The binder covers a largely nonpolar stretch of strands and loops on its target, a PKD domain-containing protein from unclassified Bacteroidota, along with a short helical segment bearing an aspartate. It is a 68-residue minibinder that meets this surface with its first two helices.

Target sequence: MKKLFTKLTLLFIVLALSPAIQSQMILEYNLELSSGTTITLPLYGTVNVTVDWGDGNTEPYTTTGNKNHTYATGGTKAVSISGSLTQFGSGVAYNNADKLVRVTSFGNLGLTSL

Starting binder sequence: SEAELVENFKDVAANFIETAATADLTDQQKSMARNIFSGPAKGVKKKVSEEDKKKVQALYDEVMKALQ

Predicted complex (target, then binder):
């Protein structure tokens, strides 16, 4: 593994424009669809993720539960989730879910339960 | 407004149907998409009249069919 990262840059340039292409789940939110600028990620099951909220904030989570983030600006946001997550959703309605508009990458988080 | 919520949800449903038609999703990815879409659907249903819940349910059913 020694210089693998450097060789990946040289050998996998076409694929390594992002870490492990399509390894992250990427969700598009439109904050304008309902009041406020808060979104909620329903992270359940086994949770060991890093969330990039798309506004310069990145947060790790290792516990289950709904994770809230309030943006300073409105508009459309791309939220990326990397690491390991086995369940997105709790089976019940959760706040701000109506702001979610698209899955732009499904990633490879290990989602098993629905 | 409730009318805007329903119209916005129609656009979201169209996004998921388009993804199902164009992205060559695996069965696992379809299952993930069905689960992820249920959040928005439940969220909108809580905020609308019984008449509009029927419209939301119809859109939900279309998305679920597209993700089978």
């Amino acid at each position: 593994m020694k210089k693998l990262f450097t060789k990946l840059t040289l050998l996998f340039i076409v694929l390594a424009l992002s870490p492990a292409i399509q390894s992250q789940m990427i969700l598009e939110y439109n904050l304008e669809l309902s009041s406020g600028t808060t979104i909620t990620l329903p992270l359940y099951g086994t949770v060991n993720v890093t969330v990039d909220w798309g506004d310069g904030n990145t947060e790790p989570y290792t516990t289950t539960g709904n994770k809230n983030h309030t943006y300073a600006t409105g508009g459309t946001k791309a939220v990326s989730i990397s690491g390991s997550l086995t369940q997105f959703g709790s089976g019940v309605a959760y706040n701000n879910a109506d702001k979610l508009v698209r899955v732009t990458s499904f990633g490879n988080l290990g989602l098993t339960s629905l | 407004s409730e009318a805007e919520l329903v119209e916005n949800f129609k656009d979201v449903a169209a996004n998921f149907i388009e993804t199902a038609a164009t992205a060559d999703l695996t069965d696992q990815q379809k299952s993930m998409a069905r689960n992820i879409f249920s959040g928005p659907a439940k969220g909108v249903k809580k905020k609308v009249s019984e008449e509009d819940k029927k419209k939301v349910q119809a859109l939900y059913d279309e998305v679920m069919k597209a993700l089978q």

All structures and effects on binding here are computed, not measured, and may be mistaken.

At the start, binder helix 1 lays Val12 and Phe16 against target Val101 and Val103. From helix 2, Ile36 reaches target Met25, Phe88 and Val103, while Lys47 forms a salt bridge with target Asp98. Each candidate is made from the running best, and its changes are carried forward only if it ranks higher.

What happens when V12E in helix 1 is combined with N35D in helix 2?

Result: Predicted affinity falls sharply, and no reliable bound arrangement emerges. Val12 had rested on target Val101, while Asn35 only grazed target Phe88 and Leu114. Burying a carboxylate in place of valine is probably costly, but the two changes cannot be judged separately.

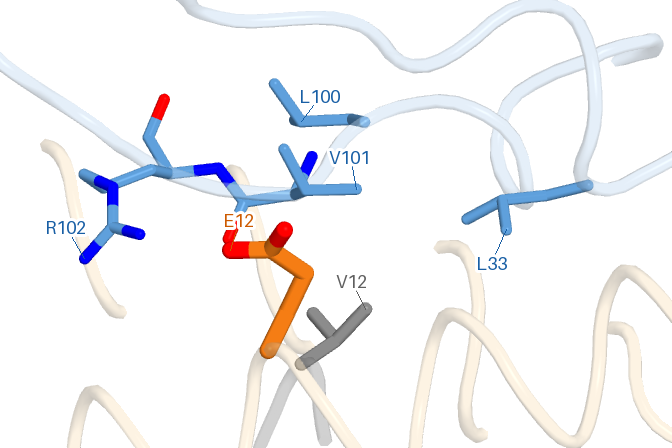
V12E is overlaid on the earlier pose near target Leu33, Leu100, Val101 and Arg102, with the old side chain gray, the new orange and the target's residues blue. The close-ups each come from a single predicted structure, whose polar contacts are dashed; the text follows the consensus of the predictions, so the two can differ.

How does S38T, in helix 2, compare with the starting design?

Result: It ranks higher and becomes the running best. Neither serine nor threonine holds a lasting contact with the target here, although binder Met32 now meets target Met25. The effect may be indirect; the local contacts do not explain it.

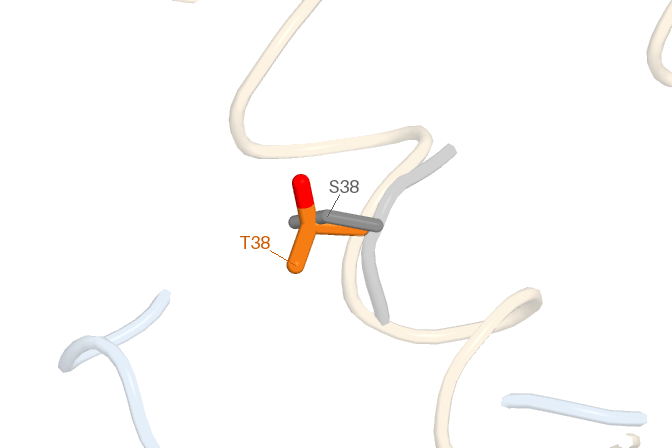
S38T is shown with no target residue near enough to draw.

With Thr38 in place, what do T19I and N35A do?

Result: The pair is predicted to be tolerated, with no gain, and is not kept. In helix 1, position 19 trades target Phe106 for Val103. Binder Phe16 also loses Phe106, but binder Leu25 and Gln29 pick it up, which may compensate. Ala35 skims target Phe88 just as asparagine did.

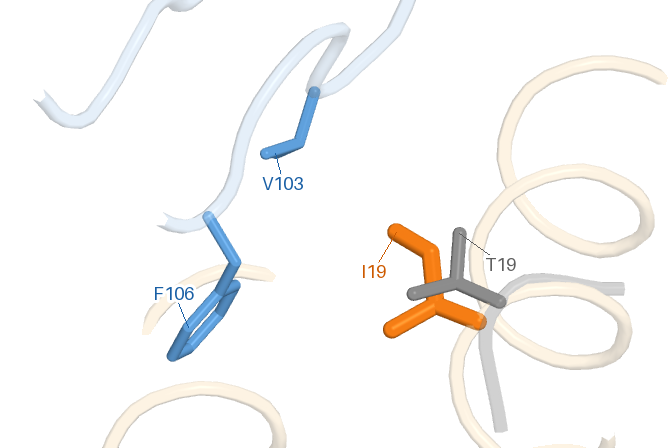
T19I appears beside target Val103 and Phe106.

What does K47Y do in helix 2?

Result: This change is expected to reduce affinity. Lys47 lay against target Asp98 and paired with its negative charge, whereas tyrosine hardly reaches it. A neutral ring cannot replace that salt bridge, which likely accounts for the loss.

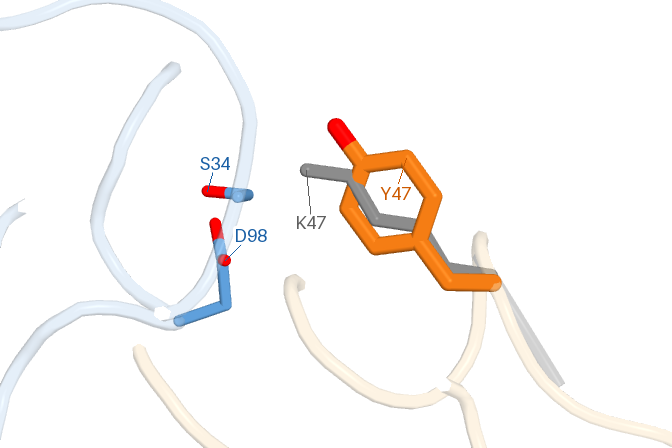
K47Y is drawn with target Ser34 and Asp98.

How does the binder respond to E18I in helix 1?

Result: Predicted affinity decreases greatly. Glu18 had no persistent target contact, yet the isoleucine candidate cannot be placed on the target with confidence. No lost contact explains this, though glutamate may support the binder's own helix or its charge balance.

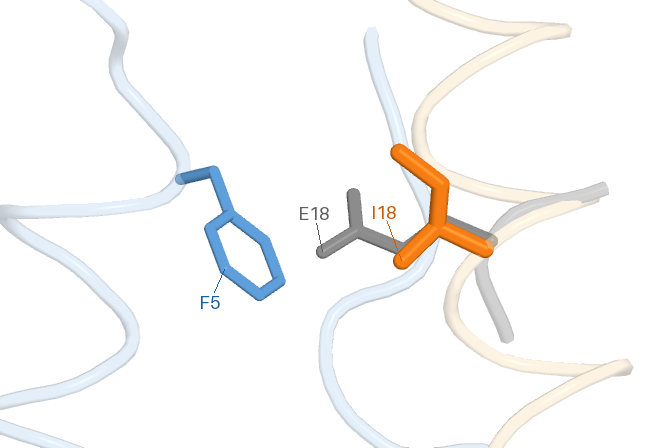
E18I is superimposed on the earlier pose, with target Phe5.

What follows from N8E, also in helix 1?

Result: It is predicted to be severely damaging. Asn8 touched target Leu33 and hydrogen-bonded to the backbone of target Leu100; with glutamate, the complex has no dependable pose. Glutamate is longer, charged and lacks the amide's hydrogen-bond donor, any of which could spoil that fit.

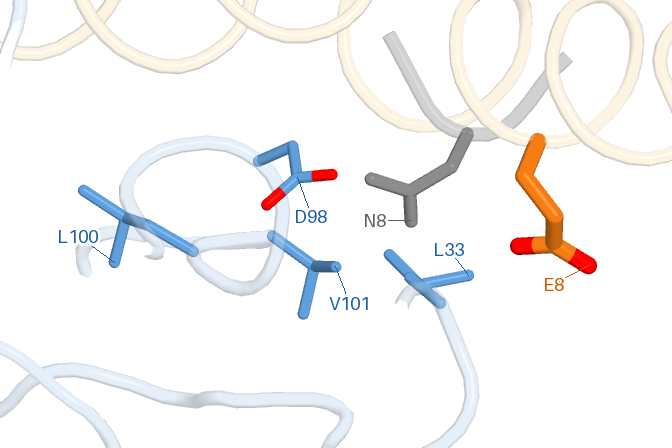
N8E sits among target Leu33, Asp98, Leu100 and Val101.

Where does a candidate with F16L in helix 1 rank?

Result: It ranks lower than the running best. Leucine still contacts target Val103 and Phe106, but binder Ile36 loses Phe106, while binder Asn8 gains target Val101. The larger aromatic ring may fill this nonpolar patch better and support the neighboring packing.

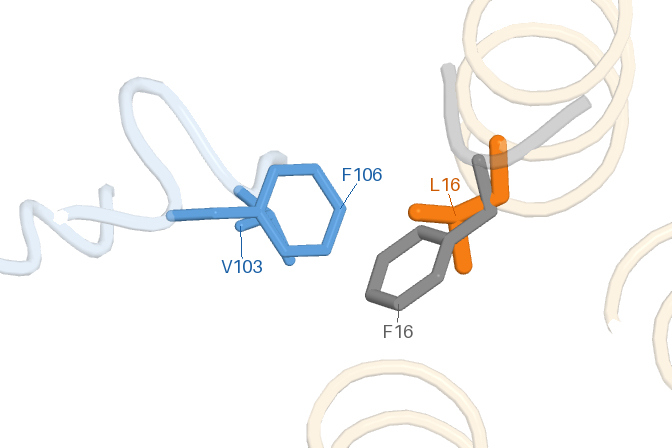
F16L is shown against target Val103 and Phe106.

What is the effect of reversing a charge with E18R?

Result: Predicted affinity falls steeply. Neither side chain engages the target steadily, but the binder shifts its position. Since both a nonpolar and a positive replacement fare badly, the negative charge of Glu18 may matter, by a route the contacts do not reveal.

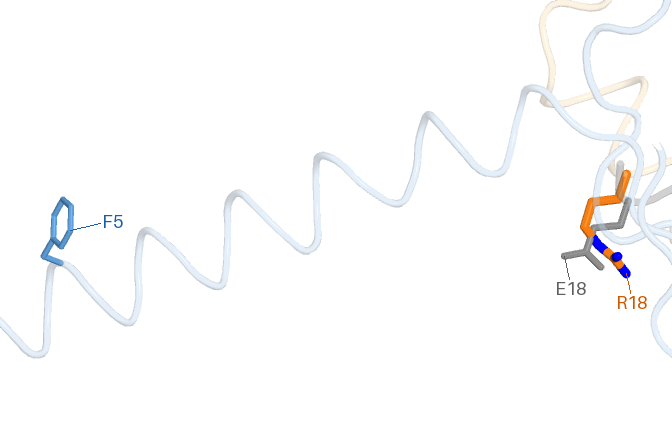
E18R appears with target Phe5.

How do M32F and I36L fare together in helix 2?

Result: Predicted affinity is about unchanged, so neither is kept. Phe32 retains methionine's contacts with target Met25, Thr86 and Leu109 and adds Leu85, Gln87, Phe88 and Gly110. Leu36 stays on target Phe88, gaining a hydrogen bond between their backbones, but exchanges target Met25 and Phe106 for Val103. Elsewhere, binder Gln29 loses its hydrogen bond to target Gly107, and binder Ala33 leaves Phe106. Gains and losses plausibly cancel.

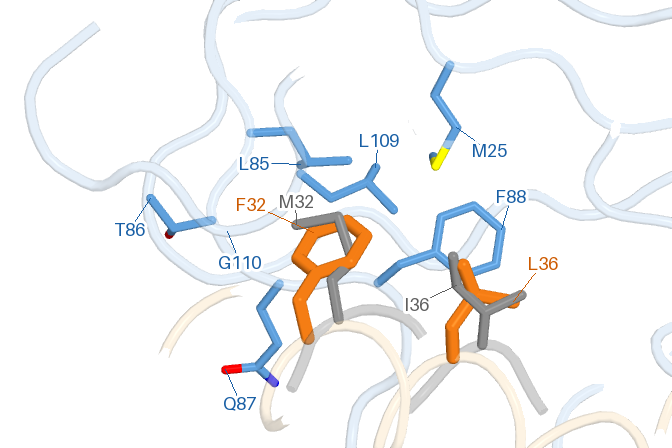
M32F and I36L are drawn with target Met25, Leu85 through Phe88, Leu109 and Gly110.

What comes of pairing F16Y in helix 1 with V44H in helix 2?

Result: The candidate ranks far lower and yields no trustworthy pose. Phe16 had nestled against target Val103 and Phe106, and Val44 against target Asp98. A tyrosine hydroxyl may be hard to bury in that nonpolar patch, but the bulkier histidine could also be responsible.

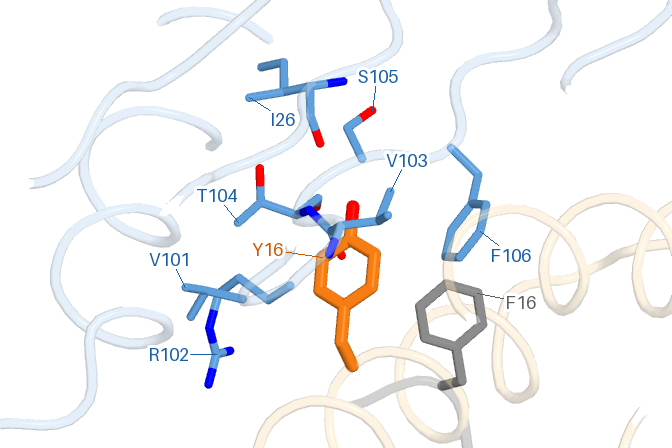
F16Y is overlaid on the earlier pose near target Ile26 and Val101 through Phe106.

What do L5Q and V12P do together in helix 1?

Result: They are expected to reduce affinity greatly, and the bound arrangement becomes uncertain. Leu5 had contacted target Leu33 and Asp98, and Val12 target Leu100 and Val101. Proline lacks the backbone hydrogen a helix needs, and glutamine makes a nonpolar side chain polar; either could contribute.

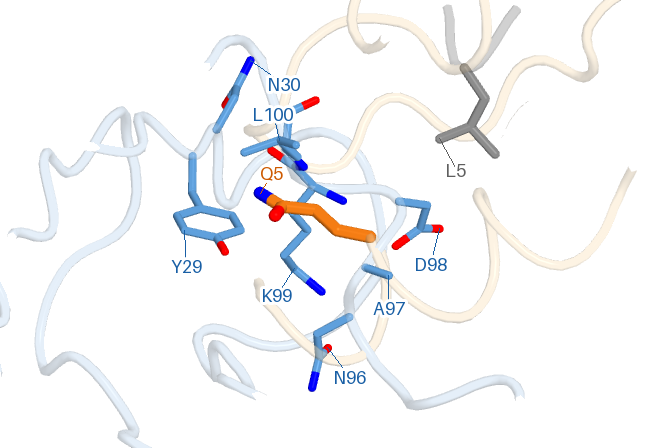
L5Q is laid onto the earlier pose beside target Tyr29, Asn30 and Asn96 through Leu100.

What happens with Q28H and G43K, both in helix 2?

Result: Predicted affinity rises, and both join S38T in the running best. Gln28 only brushed target Gly110 through Thr112, whereas histidine settles against Leu111. Gly43 scarcely met target Asp98, whereas lysine lies along Ala93, Ala97 and Asp98. Binder Met32, Thr38 and Lys42 gain target Gln87, Gly91 and Val92 respectively, while Lys47 loses its packing with Asp98 but keeps the salt bridge. Lysine plausibly fills empty space and brings positive charge near the aspartate, though neither change is tested alone.

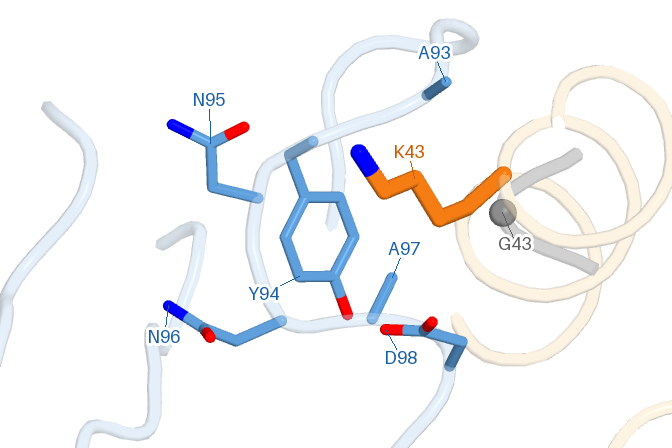
G43K is shown alongside target Ala93 through Asp98.

How does this running best respond to T19H in helix 1 with L59Y in helix 3?

Result: The candidate ranks about level and is set aside. His19 preserves threonine's contact with target Phe106 and adds a hydrogen bond to the backbone of target Val103. Position 59 makes no sustained target contact with either side chain.

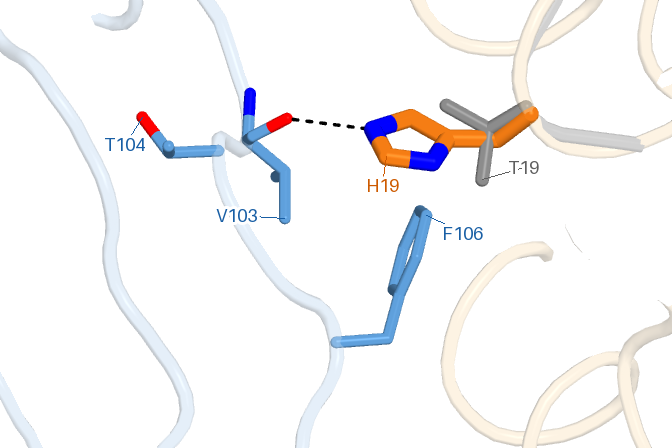
T19H is drawn with target Val103, Thr104 and Phe106.

What does T19H do alone?

Result: Predicted affinity again holds steady, and Thr19 stays. Histidine makes the same contact with target Phe106 and the same bond to target Val103, so L59Y was apparently not masking a benefit. The new hydrogen bond may only repay the cost of taking polar groups out of water.

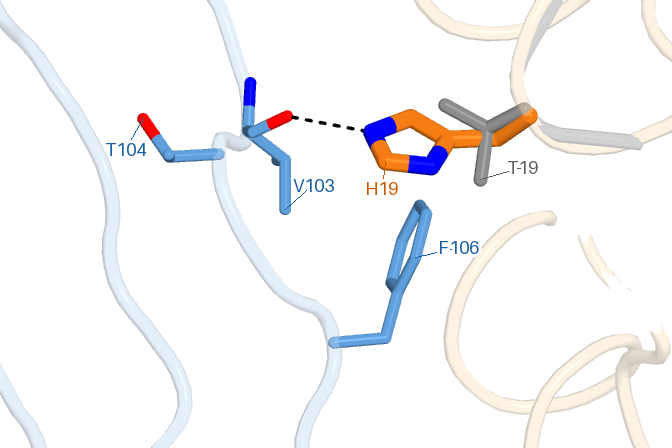
T19H appears next to target Val103, Thr104 and Phe106.

What is the outcome of P40L in helix 2?

Result: It is predicted to be tolerated, without advantage, and is not adopted. Proline sat against target Ala97 and Leu100, which leucine merely skims. Binder Val12 loses Leu100, and binder His28 moves from target Leu111 to Leu109 and Gly110, hydrogen-bonding to the target's Leu85 backbone. The interface seems to rearrange for no net benefit.

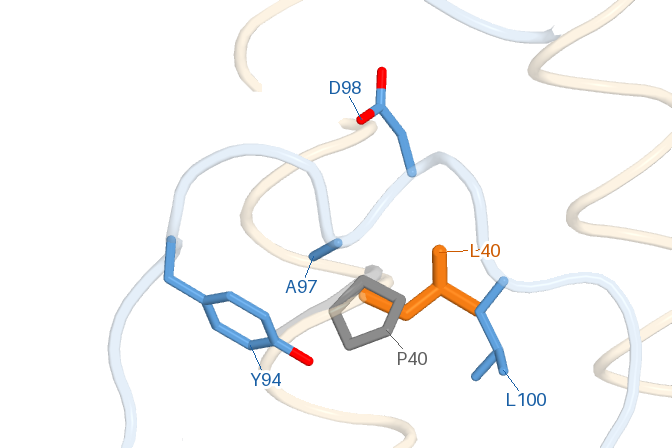
P40L is shown near target Tyr94, Ala97, Asp98 and Leu100.

What does removing a side chain from helix 2 with N35G do?

Result: The ranking hardly moves, and Asn35 remains. Asparagine only grazed target Gln87 and Phe88, and glycine still grazes Phe88, so there is probably little to lose. Binder His28 shifts just as it does with P40L.

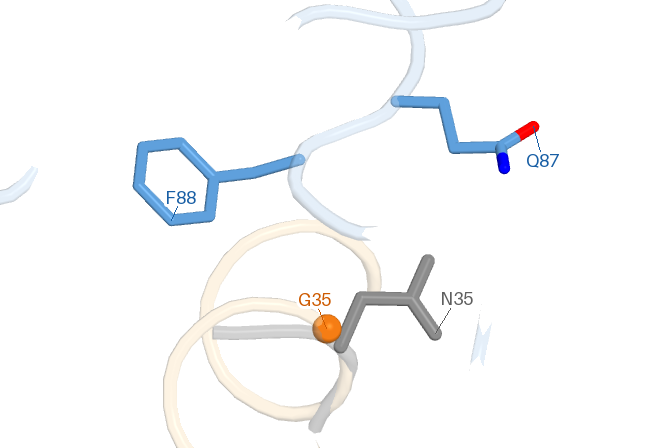
N35G appears beside target Gln87 and Phe88.

How do I36F and K43R in helix 2 compare with the running best?

Result: Together they are predicted to be strongly damaging. Phe36 keeps target Phe88, adding a backbone hydrogen bond, and reaches target Leu27, Pro42, Leu100 and Val103, but gives up Met25 and Phe106. Arg43 keeps target Ala97 and Asp98 but loses Ala93, and binder Pro40 loses Leu100. The ring may crowd out the earlier packing, although arginine's share is unknown.

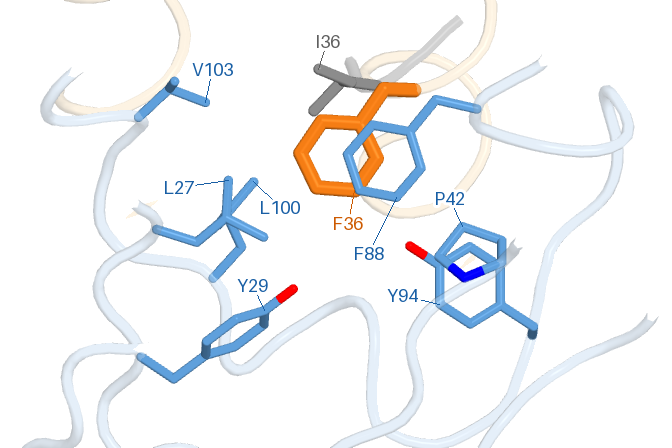
I36F is surrounded by target Leu27, Tyr29, Pro42, Phe88, Tyr94, Leu100 and Val103.

The best design overall carries Q28H, S38T and G43K, and ranks far higher than the start, with a confidently predicted interface.

Final binder sequence: SEAELVENFKDVAANFIETAATADLTDHQKSMARNIFTGPAKKVKKKVSEEDKKKVQALYDEVMKALQ

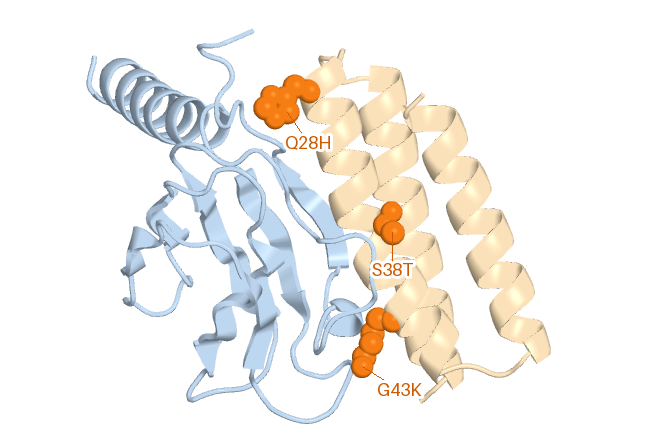
The final complex shows the target in pale blue and the binder in pale orange, with the side chains from Q28H, S38T and G43K as orange spheres.

For this target, the predictions favor a nonpolar center of well-fitted side chains: binder Val12 on target Leu100 and Val101, Phe16 rather than leucine on target Val103 and Phe106, and Met32 and Ile36 on target Met25 and Phe88. Around it, they favor the binder's neutral amide Asn8 at the target backbone, threonine at position 38, and positive Lys47 opposite target Asp98. Binder His28 and Lys43 are favored as a pair, and Glu18 is worth retaining despite its lack of steady contact. Binder positions 19, 35 and 40 accept some substitutions without predicted gain.

The predictions argue against an acid at binder position 8 and against losing the salt bridge at 47. Less certainly, because these came with other changes, they disfavor glutamate or proline at 12, tyrosine at 16 and phenylalanine at 36. Extra contacts or hydrogen bonds do not by themselves raise predicted affinity, particularly when they displace existing packing.